# Shaping a minibinder against corrinoid adenosyltransferase

The surface this binder covers combines the sides of neighbouring helices, a strand and turn near the target's N-terminus, and a loop bearing phenylalanine and histidine. It offers hydrophobic patches, exposed backbone and scattered charges. The target is a corrinoid adenosyltransferase from a Verrucomicrobiota bacterium, and the binder is a helical protein of 67 residues.

Target sequence: MSIVTKTGDKGETSLMYGRRVPKADPHIDACGCIDELTAALGLARSLSSEKFLSEEILAAQKDLIVVMGELATAVEDRERYLKNGFHPTTAAMVDRITAVIVDLEKDESLYPKDWVIPGVTVVSAALDFARATCRRAERHVVRLITNEKDFNLEILRYLNRLSDLCWVLARYTEKNVKSETG

Starting binder: SPEDEMAQLIIDLMKGQGVDVEGATKEDAFEYVKDDDNRRLLQVVIVQAELAGETPNEFKKKVLEND

This is the structural model for those sequences.
Amino acid sequence: MSIVTKTGDKGETSLMYGRRVPKADPHIDACGCIDELTAALGLARSLSSEKFLSEEILAAQKDLIVVMGELATAVEDRERYLKNGFHPTTAAMVDRITAVIVDLEKDESLYPKDWVIPGVTVVSAALDFARATCRRAERHVVRLITNEKDFNLEILRYLNRLSDLCWVLARYTEKNVKSETG
Amino acid sequence: SPEDEMAQLIIDLMKGQGVDVEGATKEDAFEYVKDDDNRRLLQVVIVQAELAGETPNEFKKKVLEND
Repeated sequence: MSIVTKTGDKGETSLMYGRRVPKADPHIDACGCIDELTAALGLARSLSSEKFLSEEILAAQKDLIVVMGELATAVEDRERYLKNGFHPTTAAMVDRITAVIVDLEKDESLYPKDWVIPGVTVVSAALDFARATCRRAERHVVRLITNEKDFNLEILRYLNRLSDLCWVLARYTEKNVKSETG
Repeated sequence: SPEDEMAQLIIDLMKGQGVDVEGATKEDAFEYVKDDDNRRLLQVVIVQAELAGETPNEFKKKVLEND
């Protein structure tokens, strides 16, 4: 058996449960954006030396795999996906990262007194990049909402909130450091 | 071995995706997940098993098999 030469050769690929779609299918595009976002977060995590920061980034990366599983499932297969026991993107996932943001915001010094241009530190620059990537992923998900009934809006809420988390974490890592040019 | 266990998990994923896995080797499994679209589905299974408090092998019985 050779599976390498037959898959993808005709401009098609598979979603969950083997459903064949064009490689340019909006679900595939959205999944690719989530892959990129996860990689951007991975860069930030690998540069972090603080346990709190590394753990929060990893948790977000795992949340994004939950998001990706839903995005990789066609509308027709969604009932099967959930019935088989796959965990969907939930309000609780959004609430968790919201709580992290709210807790960090209790420190009034979190908010910068001057302009913030990405590049103050290597870690915060990586988090600012992840934020931009997250906002692009959100735009691709919005395209799915336009074309699909009963789309799980918690996915959109999560991505919107995750971009806020990236911003807050970037500012968090900049406390007590000088501006840096990248 | 961990490598053999991973290869079997991938073969089970292939089967759930409708691929004919008769005679599939460890090399076939690892080639299958070189494709980003296939690899992300494996990642989904692994992370979802962790969320359920199960090993990937325990979880796959519930979700990758059509029975």

All structures and binding effects described here are plausible predictions, and none has been measured.

The binder's helix 3 runs through the middle of the interface, with helices 1 and 4 making contacts alongside it. Each design is made from the template, meaning the best design so far, and compared with it. Mutations always refer to the binder.

## Helix 4 and the loop before it

E54L leaves predicted binding unchanged. This loop position has no steady contact with the target as either glutamate or leucine, so trading a charge for a hydrophobic group has little to act on. The starting design remains the template.

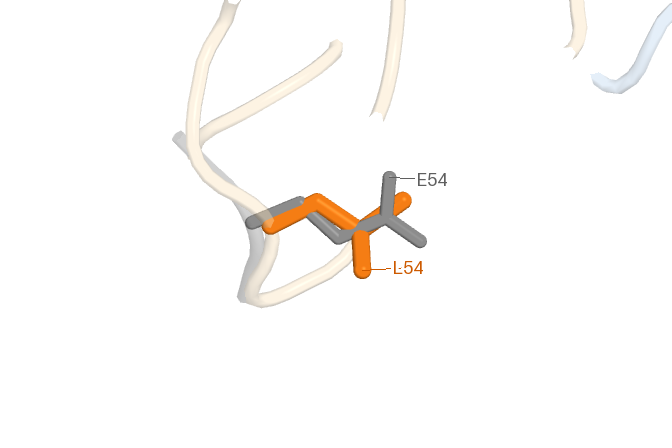
E54L has no target residue near enough to draw; in the close-ups, the old side chain is gray, the new one orange and target residues blue. Only one of the repeated predictions is pictured each time, with dashes for its possible hydrogen bonds; the description keeps to bonds found in a majority of the models.

With F59L, the design ranks about the same. The phenylalanine in helix 4 rests against target F86, whereas the smaller leucine finds no steady partner. Elsewhere, binder L51 loses target H87, and binder R39 forms a salt bridge with target D35. These changes may offset each other. The mutation is not kept.

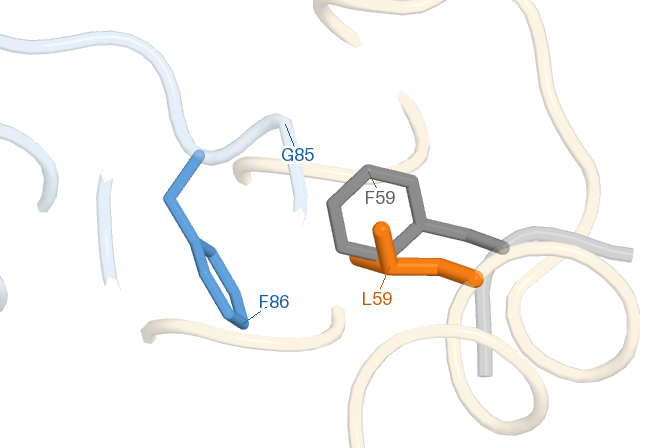
F59L with target G85 and F86.

## Around target D35 and the N-terminus

R40Q ranks worse. From helix 3, the arginine forms a salt bridge with target D35 and packs against target C31 and M68. Glutamine keeps M68 and hydrogen-bonds to D35, but it is shorter and neutral, and both the salt bridge and the C31 contact go. Binder M14 also loses target I3. A hydrogen bond appears to be an incomplete substitute for the charge pair, and R40 stays.

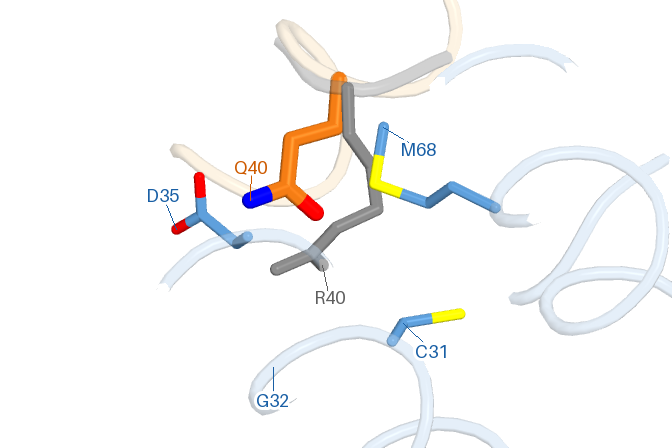
R40Q with target C31, G32, D35 and M68.

Together, M6D and D28E have no clear predicted effect. Position 6 in helix 1 has no steady target contact before or after. In helix 2, D28 only grazes target M1 and I3, and glutamate makes no lasting contact. The packing of binder M14 on target I3 disappears here too, which suggests that it contributes little. Neither mutation is carried forward.

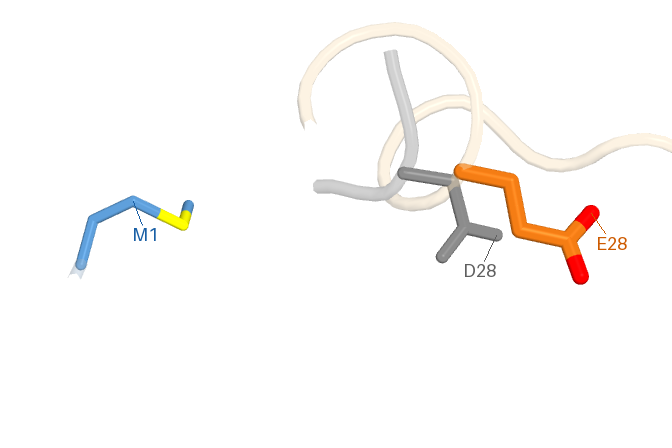
D28E with target M1.

The pair Y32F and R40S is expected to hurt. Position 32 in helix 2 makes no steady target contact with either ring. Serine at 40 retains target M68 but gives up C31 and the salt bridge to D35, while binder L51 loses target H87. The two mutations are not separated, although the result for R40Q makes the missing arginine the likelier cause. The template stays as it is.

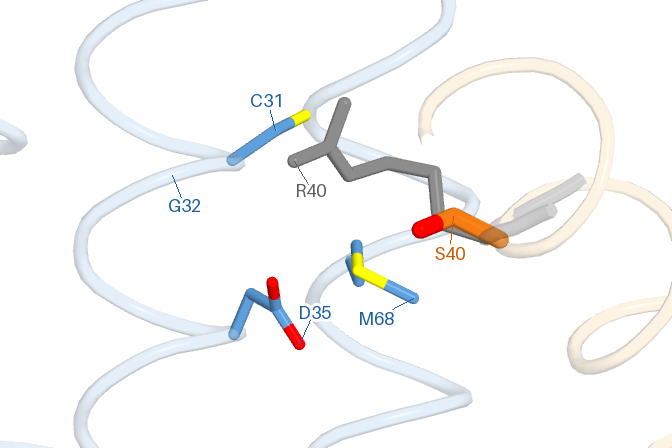
R40S with target C31, G32, D35 and M68.

## The target's stretch from T13 to G18

Predicted binding is unchanged by K15E. Neither side chain at this helix 1 position engages the target steadily, which probably explains why even a charge reversal goes unnoticed. K15 is retained.

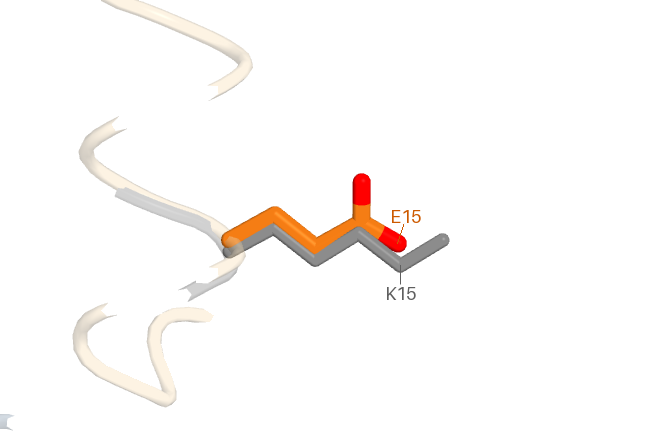
K15E, with no target residue close enough to show.

L41R ranks level with the template. The leucine in helix 3 packs against target M16. Arginine preserves that contact, as its long aliphatic stem allows, and adds a hydrogen bond to the backbone of target S14. The new bond may only repay the cost of taking a charged group partly out of water. The template keeps its leucine.

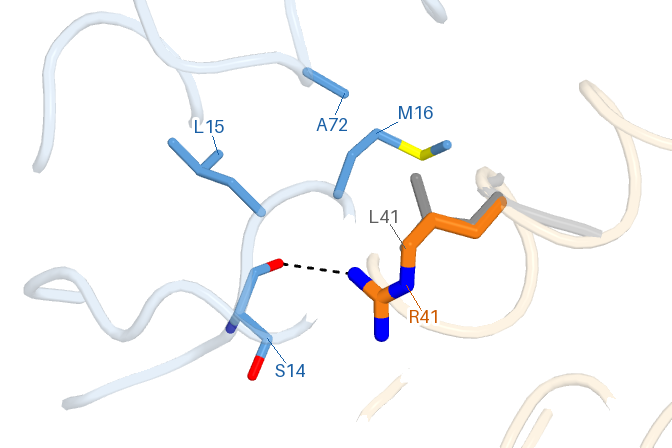
L41R with target S14, L15, M16 and A72.

G16Q ranks better. Glycine in helix 1 hardly reaches target Y17, while glutamine has a side chain to lay against it. Glutamine is also generally more comfortable in a helix. Further away, binder V45 gains packing with target F86, binder V47 with target K62, and binder Q48 gains a hydrogen bond to target Y81, although binder L51 loses target H87. The benefit may come from both the new local contact and this resettling. The G16Q design becomes the template.

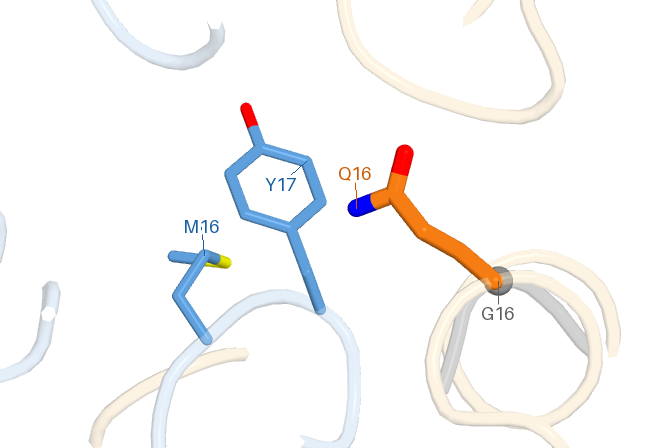
G16Q with target M16 and Y17.

Combining Q17G with Q43E gives a strongly negative predicted effect. Binder Q17 hydrogen-bonds to the backbone of target L15, Y17 and G18 and packs against target M16, Y17 and G18. Glycine leaves only faint contact with Y17 and G18. Position 43 in helix 3 just brushes target I65 before and after, and binder V63 gains target N84. An amide can both donate and accept hydrogen bonds, making it a good partner for exposed backbone, so losing Q17 is the likely explanation. A cost from the new charge at 43 cannot be excluded. Both mutations are dropped.

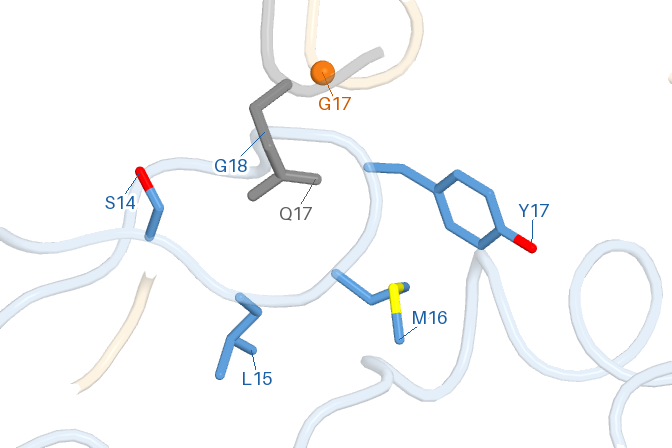
Q17G with target S14, L15, M16, Y17 and G18.

The L41I design ranks lower. Isoleucine still packs against target M16, so the contacts alone do not explain the result. Leucine and the arginine tolerated earlier are both unbranched at the beta carbon, whereas isoleucine branches there and may fit the helix or the target less well. L41 stays.

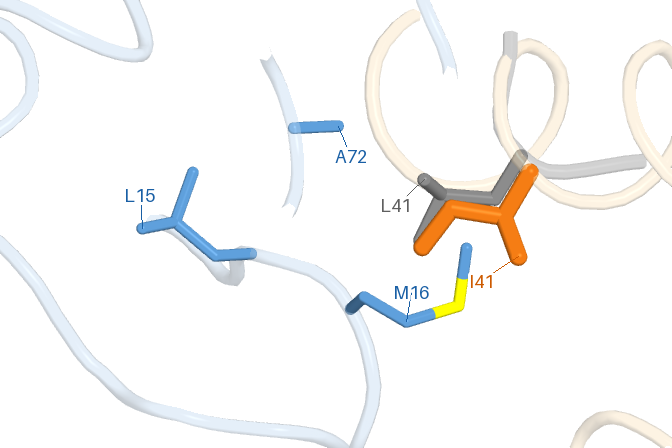
L41I with target L15, M16 and A72.

## The rim of the interface

Predicted binding is reduced by K62N, in the binder's helix 4. Lysine and asparagine both make only marginal contact with target N84. The differences lie elsewhere: binder Q48 loses its hydrogen bond to target Y81, and binder R40 exchanges packing on target C31 for packing on target D35. Asparagine is a poorer helix former than lysine, so an indirect effect is possible, but the cause is uncertain. The mutation is set aside.

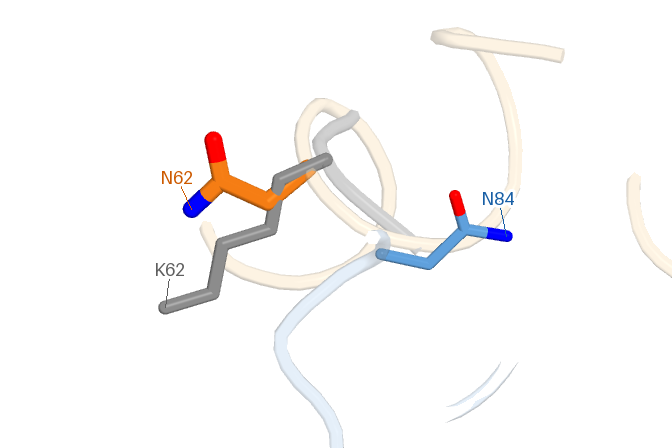
Binder K62N with target N84.

For K60M, the predicted effect is positive. Neither residue has a steady target contact, yet nearby parts of the binder shift. Binder L51 regains target H87, F59 picks up target G85, and V63 moves from target G85 to N84. Meanwhile, binder V45 loses target F86 and Q48 loses its bond to target Y81. Methionine may change how helix 4 sits against the rest of the binder, though these mixed changes give no firm explanation. The template now carries G16Q and K60M.

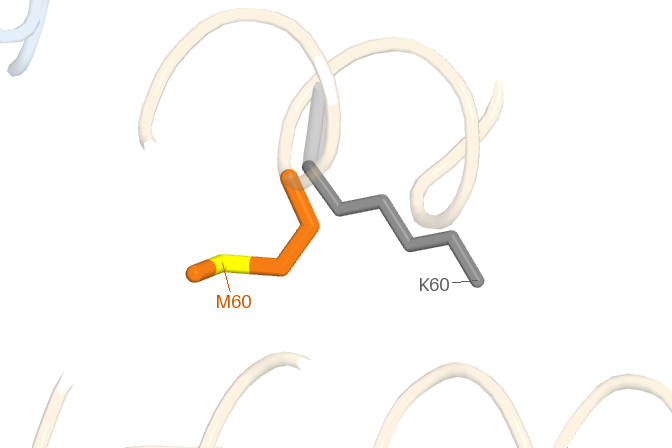
K60M, which has no target residue within drawing range.

Made together, Q16V and E54L rank higher. Valine packs against target Y17 as glutamine does, and position 54 still has no steady target contact. A compact nonpolar side chain may suit the tyrosine ring better than a flexible polar one. Since E54L alone is neutral in the starting design, valine is the likelier contributor, but it is never tested alone and the template has changed since then. Both mutations join M60 in the new template.

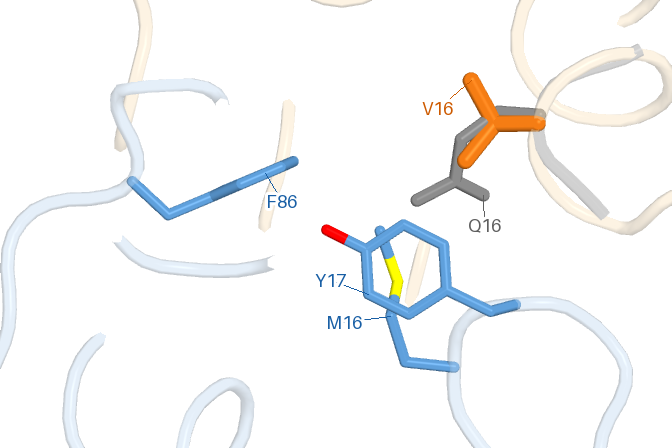
Q16V with target M16, Y17 and F86.

## Helix 3 along target K62 to G69

Q43I makes no appreciable difference to predicted binding. Glutamine only skims target I65 and M68, while isoleucine packs properly against I65. However, the adjacent binder V44 loses target F86, so one hydrophobic contact may simply be traded for another. Q43 is retained.

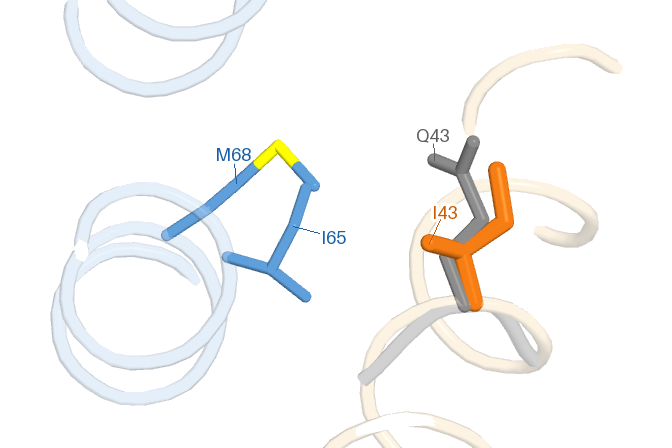
Q43I with target I65 and M68.

E50F is expected to hurt. The glutamate forms a salt bridge with target K62, and phenylalanine scarcely touches that lysine. The ring apparently finds no packing to make up for the lost charge pair, so E50 stays.

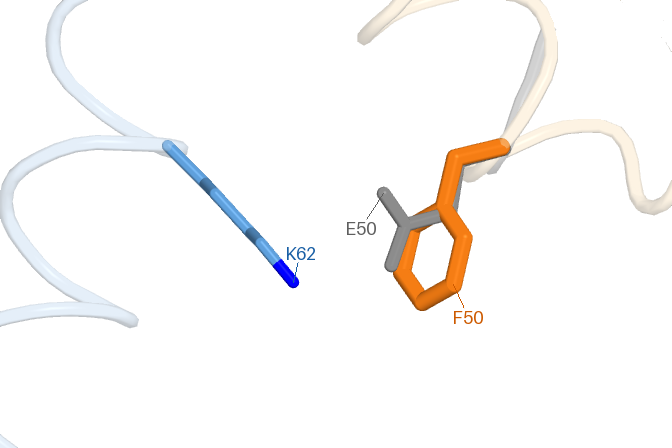
E50F with target K62.

With V47N, predicted binding holds steady. Valine packs against target K62 and I65. Asparagine keeps I65 and replaces the packing on K62 with a hydrogen bond to its backbone. Binder V44 loses target I65, and binder R40 shifts its packing from target D35 to C31. A polar group seems acceptable here when it finds a partner, but it offers no advantage and is not adopted.

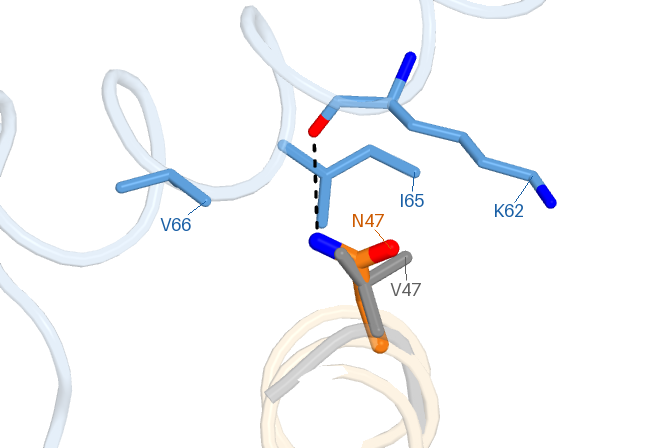
V47N with target K62, I65 and V66.

The design with V16D and V44I ranks far worse. Aspartate still packs against target Y17, but it puts a charge beside the ring, where neutral valine and glutamine both feature in higher-ranking designs. Binder V44 nestles among target I65, M68, G69 and F86, and isoleucine keeps these contacts except for M68. Binder Q43 gains target I65, and R40 again shifts its packing from target D35 to C31. The charge at 16, crowding from the extra carbon at 44, or both could be responsible. Neither mutation is kept.

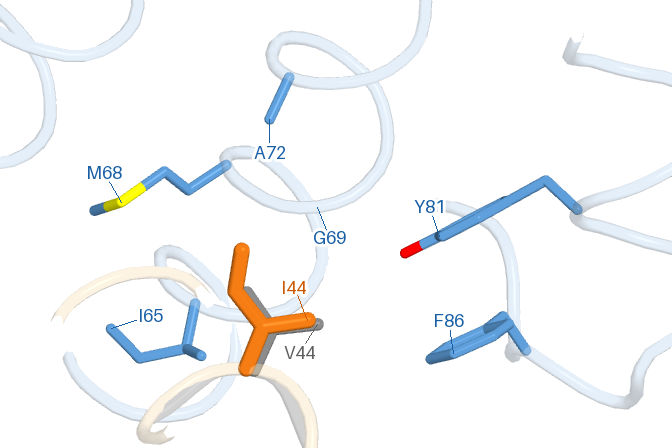
V44I with target I65, M68, G69, A72, Y81 and F86.

## The whole interface

The best design overall carries G16V, E54L and K60M relative to the start. It ranks far better than the starting design, and its interface is predicted with confidence. Of these mutated positions, only 16 touches the target steadily.

Final binder: SPEDEMAQLIIDLMKVQGVDVEGATKEDAFEYVKDDDNRRLLQVVIVQAELAGLTPNEFMKKVLEND

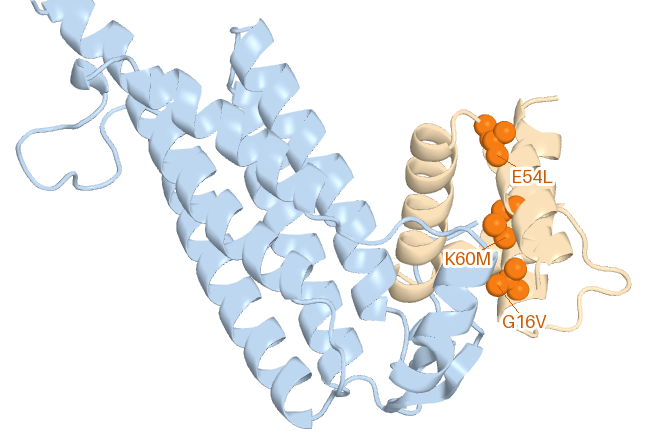
The final complex, with the target in pale blue, the binder in pale orange and side chains that differ from the start as orange spheres.

## What this target wants

The predictions favor a binder whose helix 3 combines hydrophobic packing with well-placed charges. The clearest preferences are arginine at 40 for target D35, glutamate at 50 for target K62, and leucine at 41 for target M16, where arginine is also tolerated. Binder V44 and V47 cover the patch around target I65, with asparagine an acceptable alternative at 47. In helix 1, the predictions favor glutamine at 17 for the target's exposed backbone and a neutral side chain at 16, preferably valine, against target Y17.

Other modelled contacts complete the interface but are never mutated, so their worth is untested. Binder D37 hydrogen-bonds to target T13, Q48 and L51 engage target H87, V63 packs against target N84 and F86, and D67 pairs with target R80. Binder F59 also meets target F86, though leucine is tolerated in the starting design.

Away from direct contact, the predictions favor methionine over lysine at binder position 60 and lysine over asparagine at 62. They argue against removing either charge at 40 or 50 and against isoleucine at 41. Glycine at 17, aspartate at 16 and isoleucine at 44 also call for caution, although each is tested only in a pair. An added hydrogen bond or packing contact does not by itself improve predicted binding, so each mutation is best judged together with what its neighbours gain and lose.